Researcher: The target is an AsnC family transcriptional regulator from Ignicoccus, and the binder is a nanobody.

Target sequence: MPVEALVFMTVEPAAVTEIPEKLKKIEGVKEIYEVTGTYDFVIKMEGENYTELARVLREKVLKLPGVKRTTTSFIVAKHL

Starting nanobody, numbered sequentially along the chain: QVQLVESGGGLVQAGGSLRLSCAASRSIYSFDSMGWYRQAPGKQRELVADIDSDGSTEYADSVKGRFTIARDNAKNTAYLQMNSLKPEDTAVYYCNADSYTDSWLALWGQGTQVTVSS

This is the structural model for those sequences.
């Protein structure tokens, strides 16, 4: 089963329009939501295993120019 | 909400020195890594220096021997001593800190301008 995570992200105002296009190019980014409230974006991530997903997060998603803050929650279960 | 605050940037002549500081606004967090990245106009952001909680360091080749990163874990503060500055070191320097405990927290500072004139 793939491993999934939600990334909650705030960005510099000048980066808001560019961030979705940069995110689309990153492997494992499956959904990108621009939201109201505390965060600017919520991103659903997917990887084959924890190690691969963690690598993409640390090296790419969490290092995007324009990001101010992220928190990441790994999905342990879906309650349909 | 925890924020990173950079200080110590400014204008300096080539060959000079600057010391950057990056402090977390709340001391209750323990970060697994703290570091600096820099971005010059028209260039991509690049790693300058990183230091882990155990004191292990990493430097960009372009700054080895000239820059030294250190951290004070009790204050959740990192320092970048920049010696023998060159005009090509001119950039906005961004502090980054990561914690990999329950929730992965990644923080970036607002950036501090470093300008090295000839």

Every structure discussed here is a computed model, and each verdict on binding is read from those models, not from a measurement. In the first round, the mutation is L105T, in CDR3. Is it a favourable change for binding the target?

Modeller: Neutral: it is predicted to be neither favourable nor harmful, so the parent sequence stays as it is. In the parent, the binder's Leu105 lies against the target's Arg69. Thr105 makes only slight contact with the target's Arg69, Thr70 and Thr71. Nearby, the binder's Trp104 gains contact with the target's Thr72, while Trp108 loses Lys68. The smaller side chain gives up surface, but perhaps the shifts around it roughly balance that.

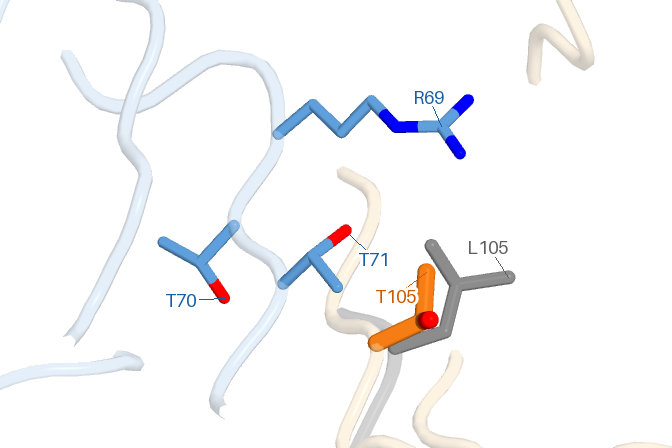
L105T beside the target's Arg69, Thr70 and Thr71, with the old side chain in gray, the new one in orange and the target's residues in blue. Only one of the repeated predictions is pictured each time, with dashes for its possible hydrogen bonds; the text follows the consensus of the predictions, so the two can differ.

Researcher: Next is A106S, also in CDR3, with Leu105 back in place. Which binds the target more tightly, the variant or the parent sequence?

Modeller: The A106S variant, by a large predicted margin, so Ser106 joins the parent sequence. The residue's own contacts look unchanged: like Ala106, it touches the target's Leu62 and pairs backbone to backbone with Thr70. The differences are in its neighbours. The backbone of the binder's Val2 now hydrogen-bonds to the target's Arg69, and Trp104 reaches the target's Leu62 and Thr72. The small, polar serine is evidently tolerated here, and the gain may come through those neighbours.

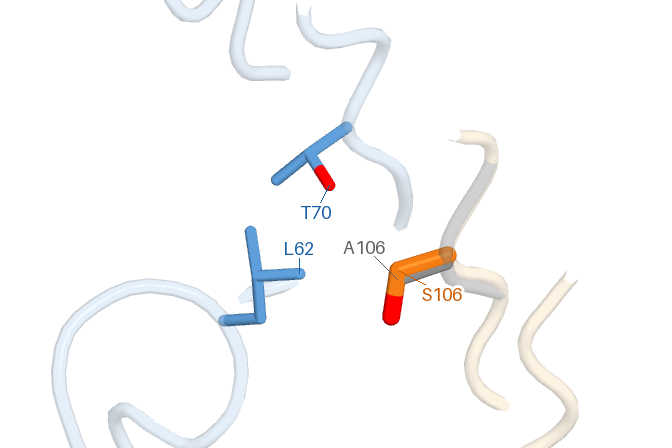
A106S beside the target's Leu62 and Thr70.

Researcher: Now S103E in CDR3, on the parent that carries Ser106. Good or bad for binding?

Modeller: Good, according to the models: a plain improvement, and Glu103 is carried forward too. Ser103 only grazes the target's Thr71, Thr72 and Ser73. Glu103 settles firmly against Thr71. The likely reason is reach, since glutamate is longer than serine and can cover more of a polar strand.

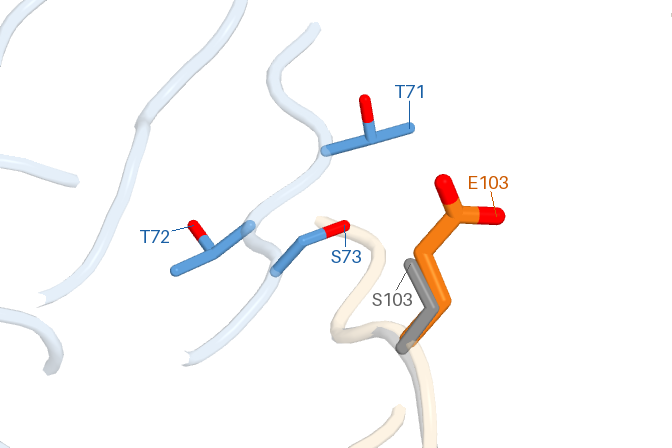
S103E beside the target's Thr71, Thr72 and Ser73.

Researcher: With Ser106 and Glu103 both in the parent, the next mutation is Y100H in CDR3. Is it favourable?

Modeller: No, it is predicted to be strongly unfavourable, and Tyr100 stays. Both Tyr100 and His100 contact the target's Arg58. The variant even gains a contact from Asn96 to the target's Lys63 and a hydrogen bond from Trp104 to the target's Tyr50, but Glu103 lets go of Thr71. Histidine's smaller ring probably offers Arg58 a poorer surface than tyrosine's.

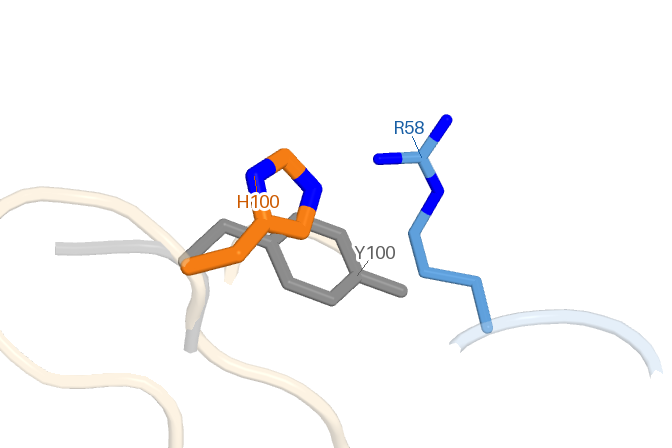
Y100H beside the target's Arg58.

Researcher: Back to position 105, this time with L105N. Which is the tighter binder, this variant or the parent sequence?

Modeller: The parent sequence, by a wide predicted margin. Leu105 rests on the target's Arg69; Asn105 swaps that for a hydrogen bond to the target's Thr71. Losing the Arg69 contact can't be the whole story, because L105T weakened it as well and came out about even in the earlier parent. Asparagine's more strongly polar side chain may simply suit this spot less.

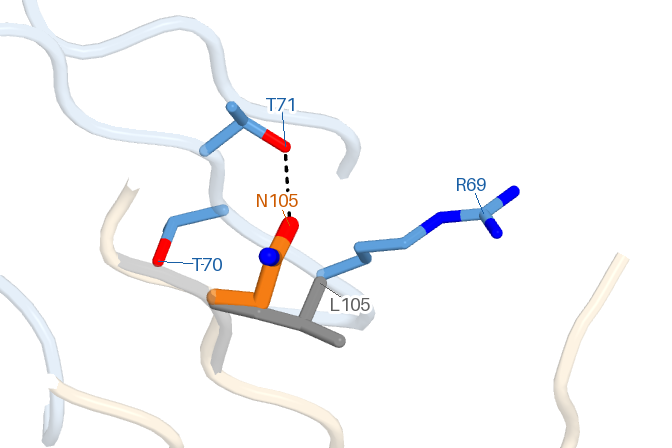
L105N beside the target's Arg69, Thr70 and Thr71.

Researcher: N96L, near the start of CDR3: good or bad for binding?

Modeller: Bad, and by a lot in the predictions, so Asn96 remains. Asn96 hydrogen-bonds to the target's Lys63. Leu96 cannot, and leans on the target's Arg58 instead. Much else moves: the binder's Asp98 trades its salt bridge with Lys63 for one with Arg58, Asp50 also pairs with Arg58, and Trp108 touches Leu62, while Tyr100 leaves Arg58 and Arg45 leaves Pro65. A nonpolar side chain seems a poor partner for a lysine that had polar and charged ones.

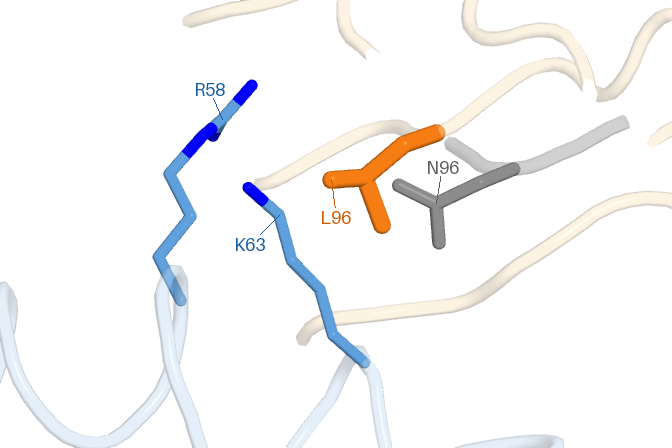
N96L beside the target's Arg58 and Lys63.

Researcher: The next round tries W104Y in CDR3. Is that a favourable swap of one aromatic for another?

Modeller: Unfavourable, with a large predicted loss, so Trp104 stays. Trp104 covers the target's Ala54, Leu57, Arg58, Leu62, Thr72 and Phe74, and pairs with Thr72 through the backbone. Tyr104 keeps most of this and adds a hydrogen bond to the target's Tyr50, but its side chain no longer covers Thr72, and Glu103 loses Thr71. The smaller ring probably fills this broad, largely nonpolar patch less well.

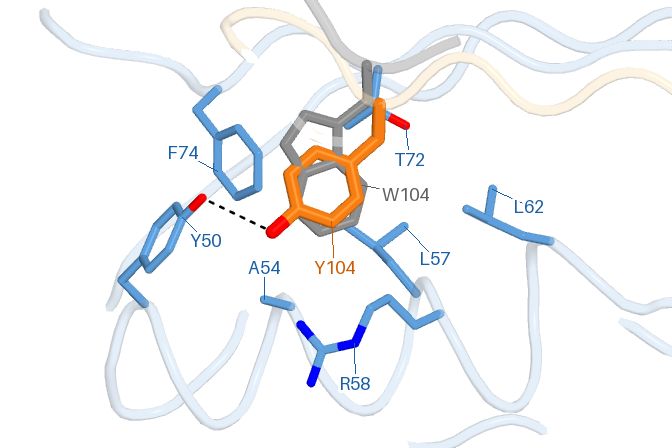
W104Y beside the target's Tyr50, Ala54, Leu57, Arg58, Leu62, Thr72 and Phe74.

Researcher: D98E keeps the charge and lengthens the side chain in CDR3. Does the variant or the parent sequence bind more tightly?

Modeller: The parent sequence is predicted to, by a plain margin. Asp98 and Glu98 both form a salt bridge with the target's Lys63, but with glutamate the neighbouring Asn96 loses its hydrogen bond to that same lysine. The extra length may disturb how the two residues share Lys63.

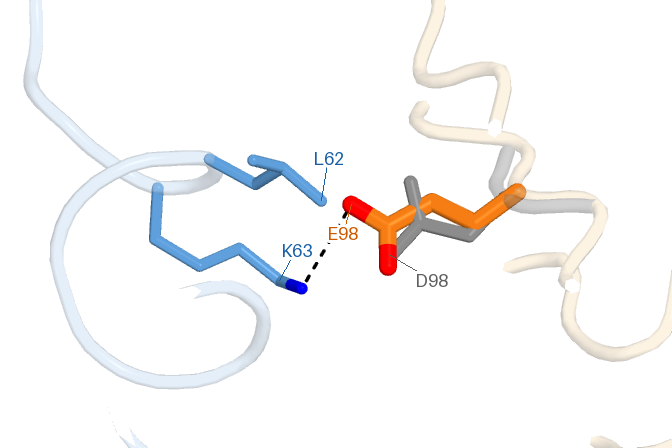
D98E beside the target's Leu62 and Lys63.

Researcher: And D98L, which removes the charge: good or bad?

Modeller: Bad, with a large expected loss; Asp98 stays. The salt bridge with the target's Lys63 gives way to nonpolar contact with Leu62 and Lys63. The side chain of Ser106 gains a hydrogen bond to the backbone of Leu62, but Trp108 loses its own there, and Asn96 loses its bond to Lys63. Leucine cannot answer the lysine's positive charge, which is the likeliest reason.

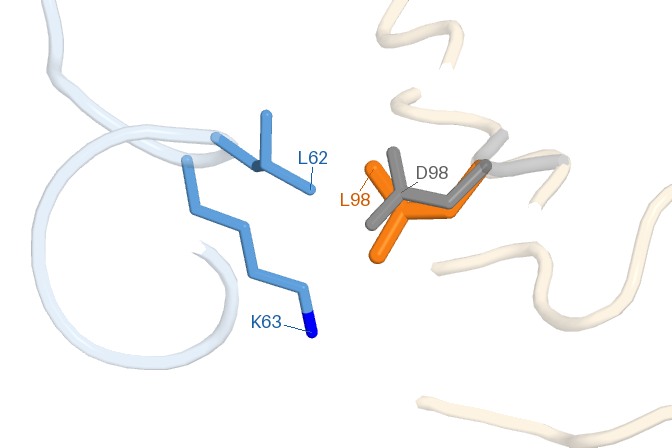
D98L beside the target's Leu62 and Lys63.

Researcher: Position 100 again, with Y100F, which takes away only the hydroxyl. Is it favourable?

Modeller: Unfavourable: the models put it plainly behind the parent sequence, so Tyr100 holds. Phe100 still lies on the target's Arg58 and also touches Leu62, so the listed contacts don't explain the drop. What is lost is tyrosine's polar hydroxyl, which may matter in a way those contacts miss.

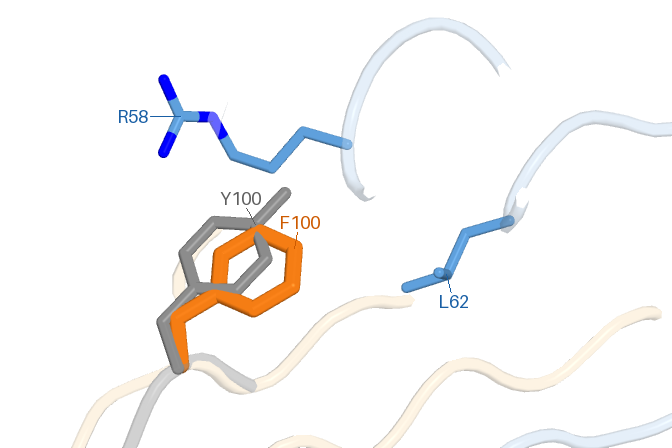
Y100F beside the target's Arg58 and Leu62.

Researcher: E103G strips the side chain from the Glu103 carried forward earlier. Which binds more tightly, variant or parent?

Modeller: The parent sequence, by a plain predicted margin. Glu103 rests on the target's Thr71; Gly103 has no lasting contact with the target. Asn96 gains contact with Lys63, which evidently doesn't compensate. With no side chain, glycine has nothing to reach the strand with, in keeping with the gain from S103E.

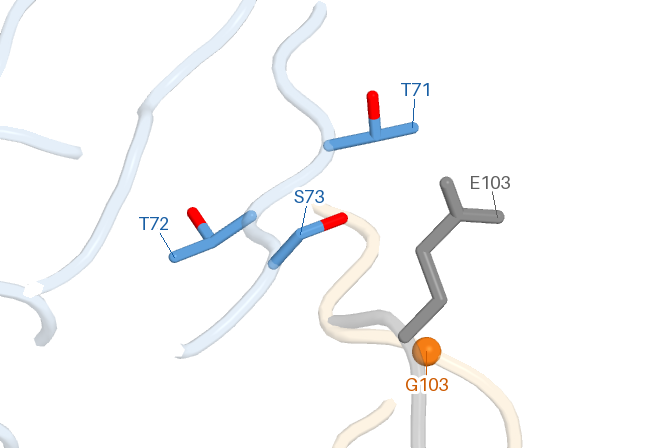
E103G beside the target's Thr71, Thr72 and Ser73.

Researcher: D98Y puts an aromatic ring in place of the charge. Good or bad for binding?

Modeller: Bad, and strongly so in the predictions; the parent sequence is unchanged. Tyr98 gives up the salt bridge with the target's Lys63 and lies on Arg58 and Leu62. It seems to displace Trp104, which leaves those same two residues and touches Tyr50, and Asn96 loses Lys63. As with leucine, the missing negative charge is a likely cause, and here the bulk may add to it.

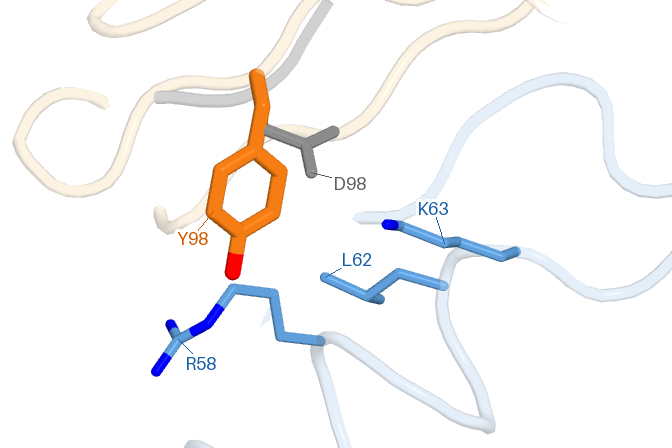
D98Y beside the target's Arg58, Leu62 and Lys63.

Researcher: Next, Y100T swaps the ring for a small polar side chain. Is it favourable?

Modeller: No, it is predicted to be highly unfavourable. Tyr100 covers the target's Arg58, whereas Thr100 has no steady contact with the target. Threonine keeps a hydroxyl but is probably too short, and lacks the ring.

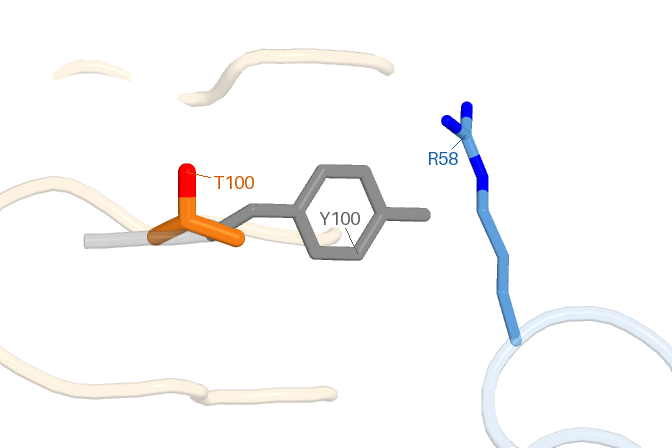
Y100T beside the target's Arg58.

Researcher: Y100E offers Arg58 a negative charge instead. Does it bind more tightly than the parent sequence?

Modeller: The parent sequence still comes out ahead in the models, by a plain margin. Glu100 does form a salt bridge with the target's Arg58, and Trp104 gains a hydrogen bond to Tyr50. Even so, the added charge pairing apparently doesn't repay the loss of the aromatic ring.

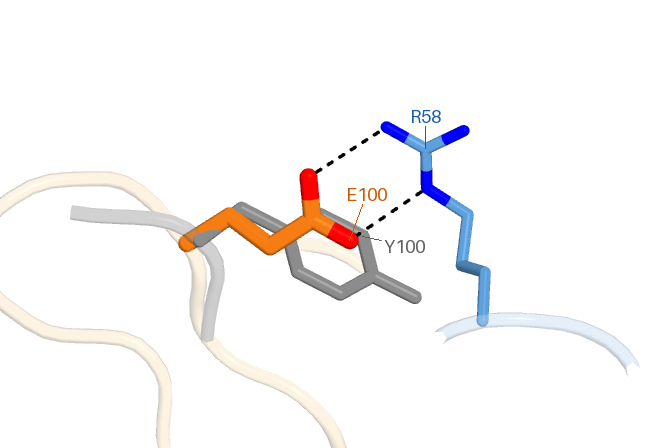
Y100E beside the target's Arg58.

Researcher: L107D, near the end of CDR3, also places an acid near an arginine. Good or bad?

Modeller: Bad, with a large predicted loss, so Leu107 stays. Leu107 lies on the target's Arg69. Asp107 keeps that contact and adds a salt bridge, and Trp104 gains a hydrogen bond to Tyr50, but Glu103 drops Thr71. The position may prefer a nonpolar side chain to a charged one.

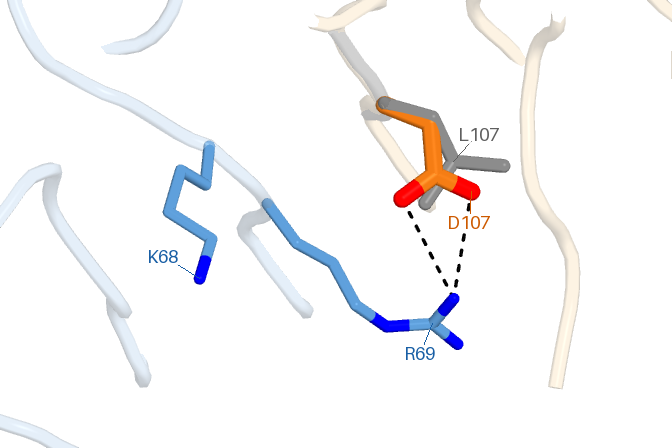
L107D beside the target's Lys68 and Arg69.

Researcher: Then Y100D, a shorter acid than glutamate. Is it a favourable mutation?

Modeller: Unfavourable, by a large predicted margin. Asp100 touches the target's Arg58 and forms a salt bridge with it, and Trp104 again bonds to Tyr50. As with glutamate, the charge doesn't seem to stand in for the ring.

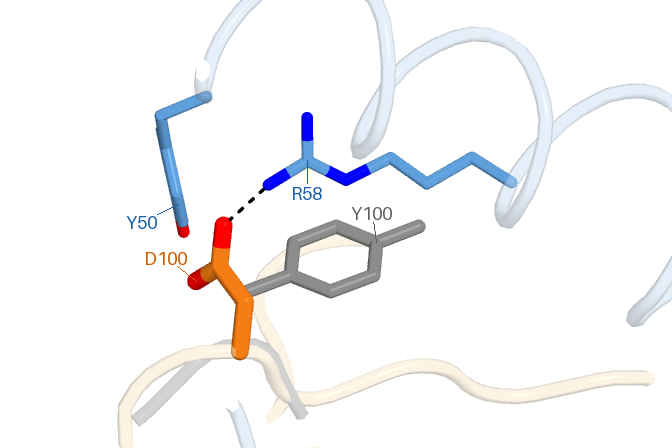
Y100D beside the target's Tyr50 and Arg58.

Researcher: Which sequence is the best overall?

Modeller: The parent sequence carrying A106S and S103E, predicted to bind far better than the starting nanobody.

Final sequence: QVQLVESGGGLVQAGGSLRLSCAASRSIYSFDSMGWYRQAPGKQRELVADIDSDGSTEYADSVKGRFTIARDNAKNTAYLQMNSLKPEDTAVYYCNADSYTDEWLSLWGQGTQVTVSS

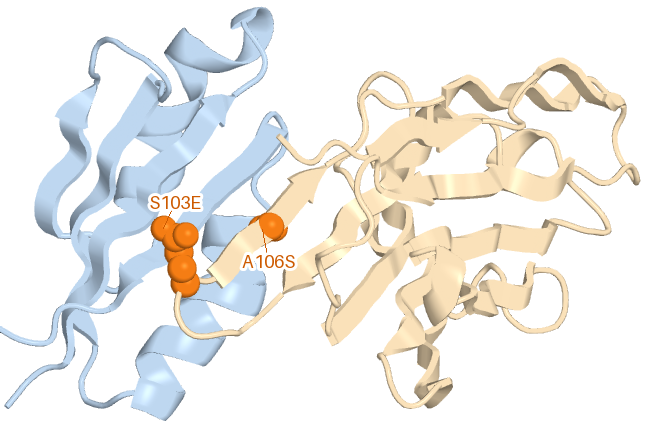
The whole final complex, with the target in pale blue, the nanobody in pale orange, and Glu103 and Ser106 as orange spheres.

Researcher: So what does this target want from a binder?

Modeller: The predictions favor a CDR3 that runs along the target's strand from Lys68 to Phe74 and also reaches its helices. Position 104 wants tryptophan's full breadth over the mostly nonpolar patch; tyrosine falls short. Position 100 wants tyrosine over Arg58, and neither another ring nor an acid replaces it.

Lys63 wants polar and acidic partners: asparagine at 96, aspartate at 98. Avoid leucine at either, and don't assume glutamate equals aspartate. At 103, a side chain long enough to rest on Thr71 is favored, and glutamate beats both serine and glycine. At 106, small serine is strongly favored over alanine, though its own contacts don't show why.

Near Arg69, keep leucine at 107 and avoid aspartate. Leucine also serves at 105, where threonine looks equivalent in the starting background but asparagine does not. The broader caution is that a new salt bridge or hydrogen bond is no guarantee: several variants here gain one and are still predicted to bind worse.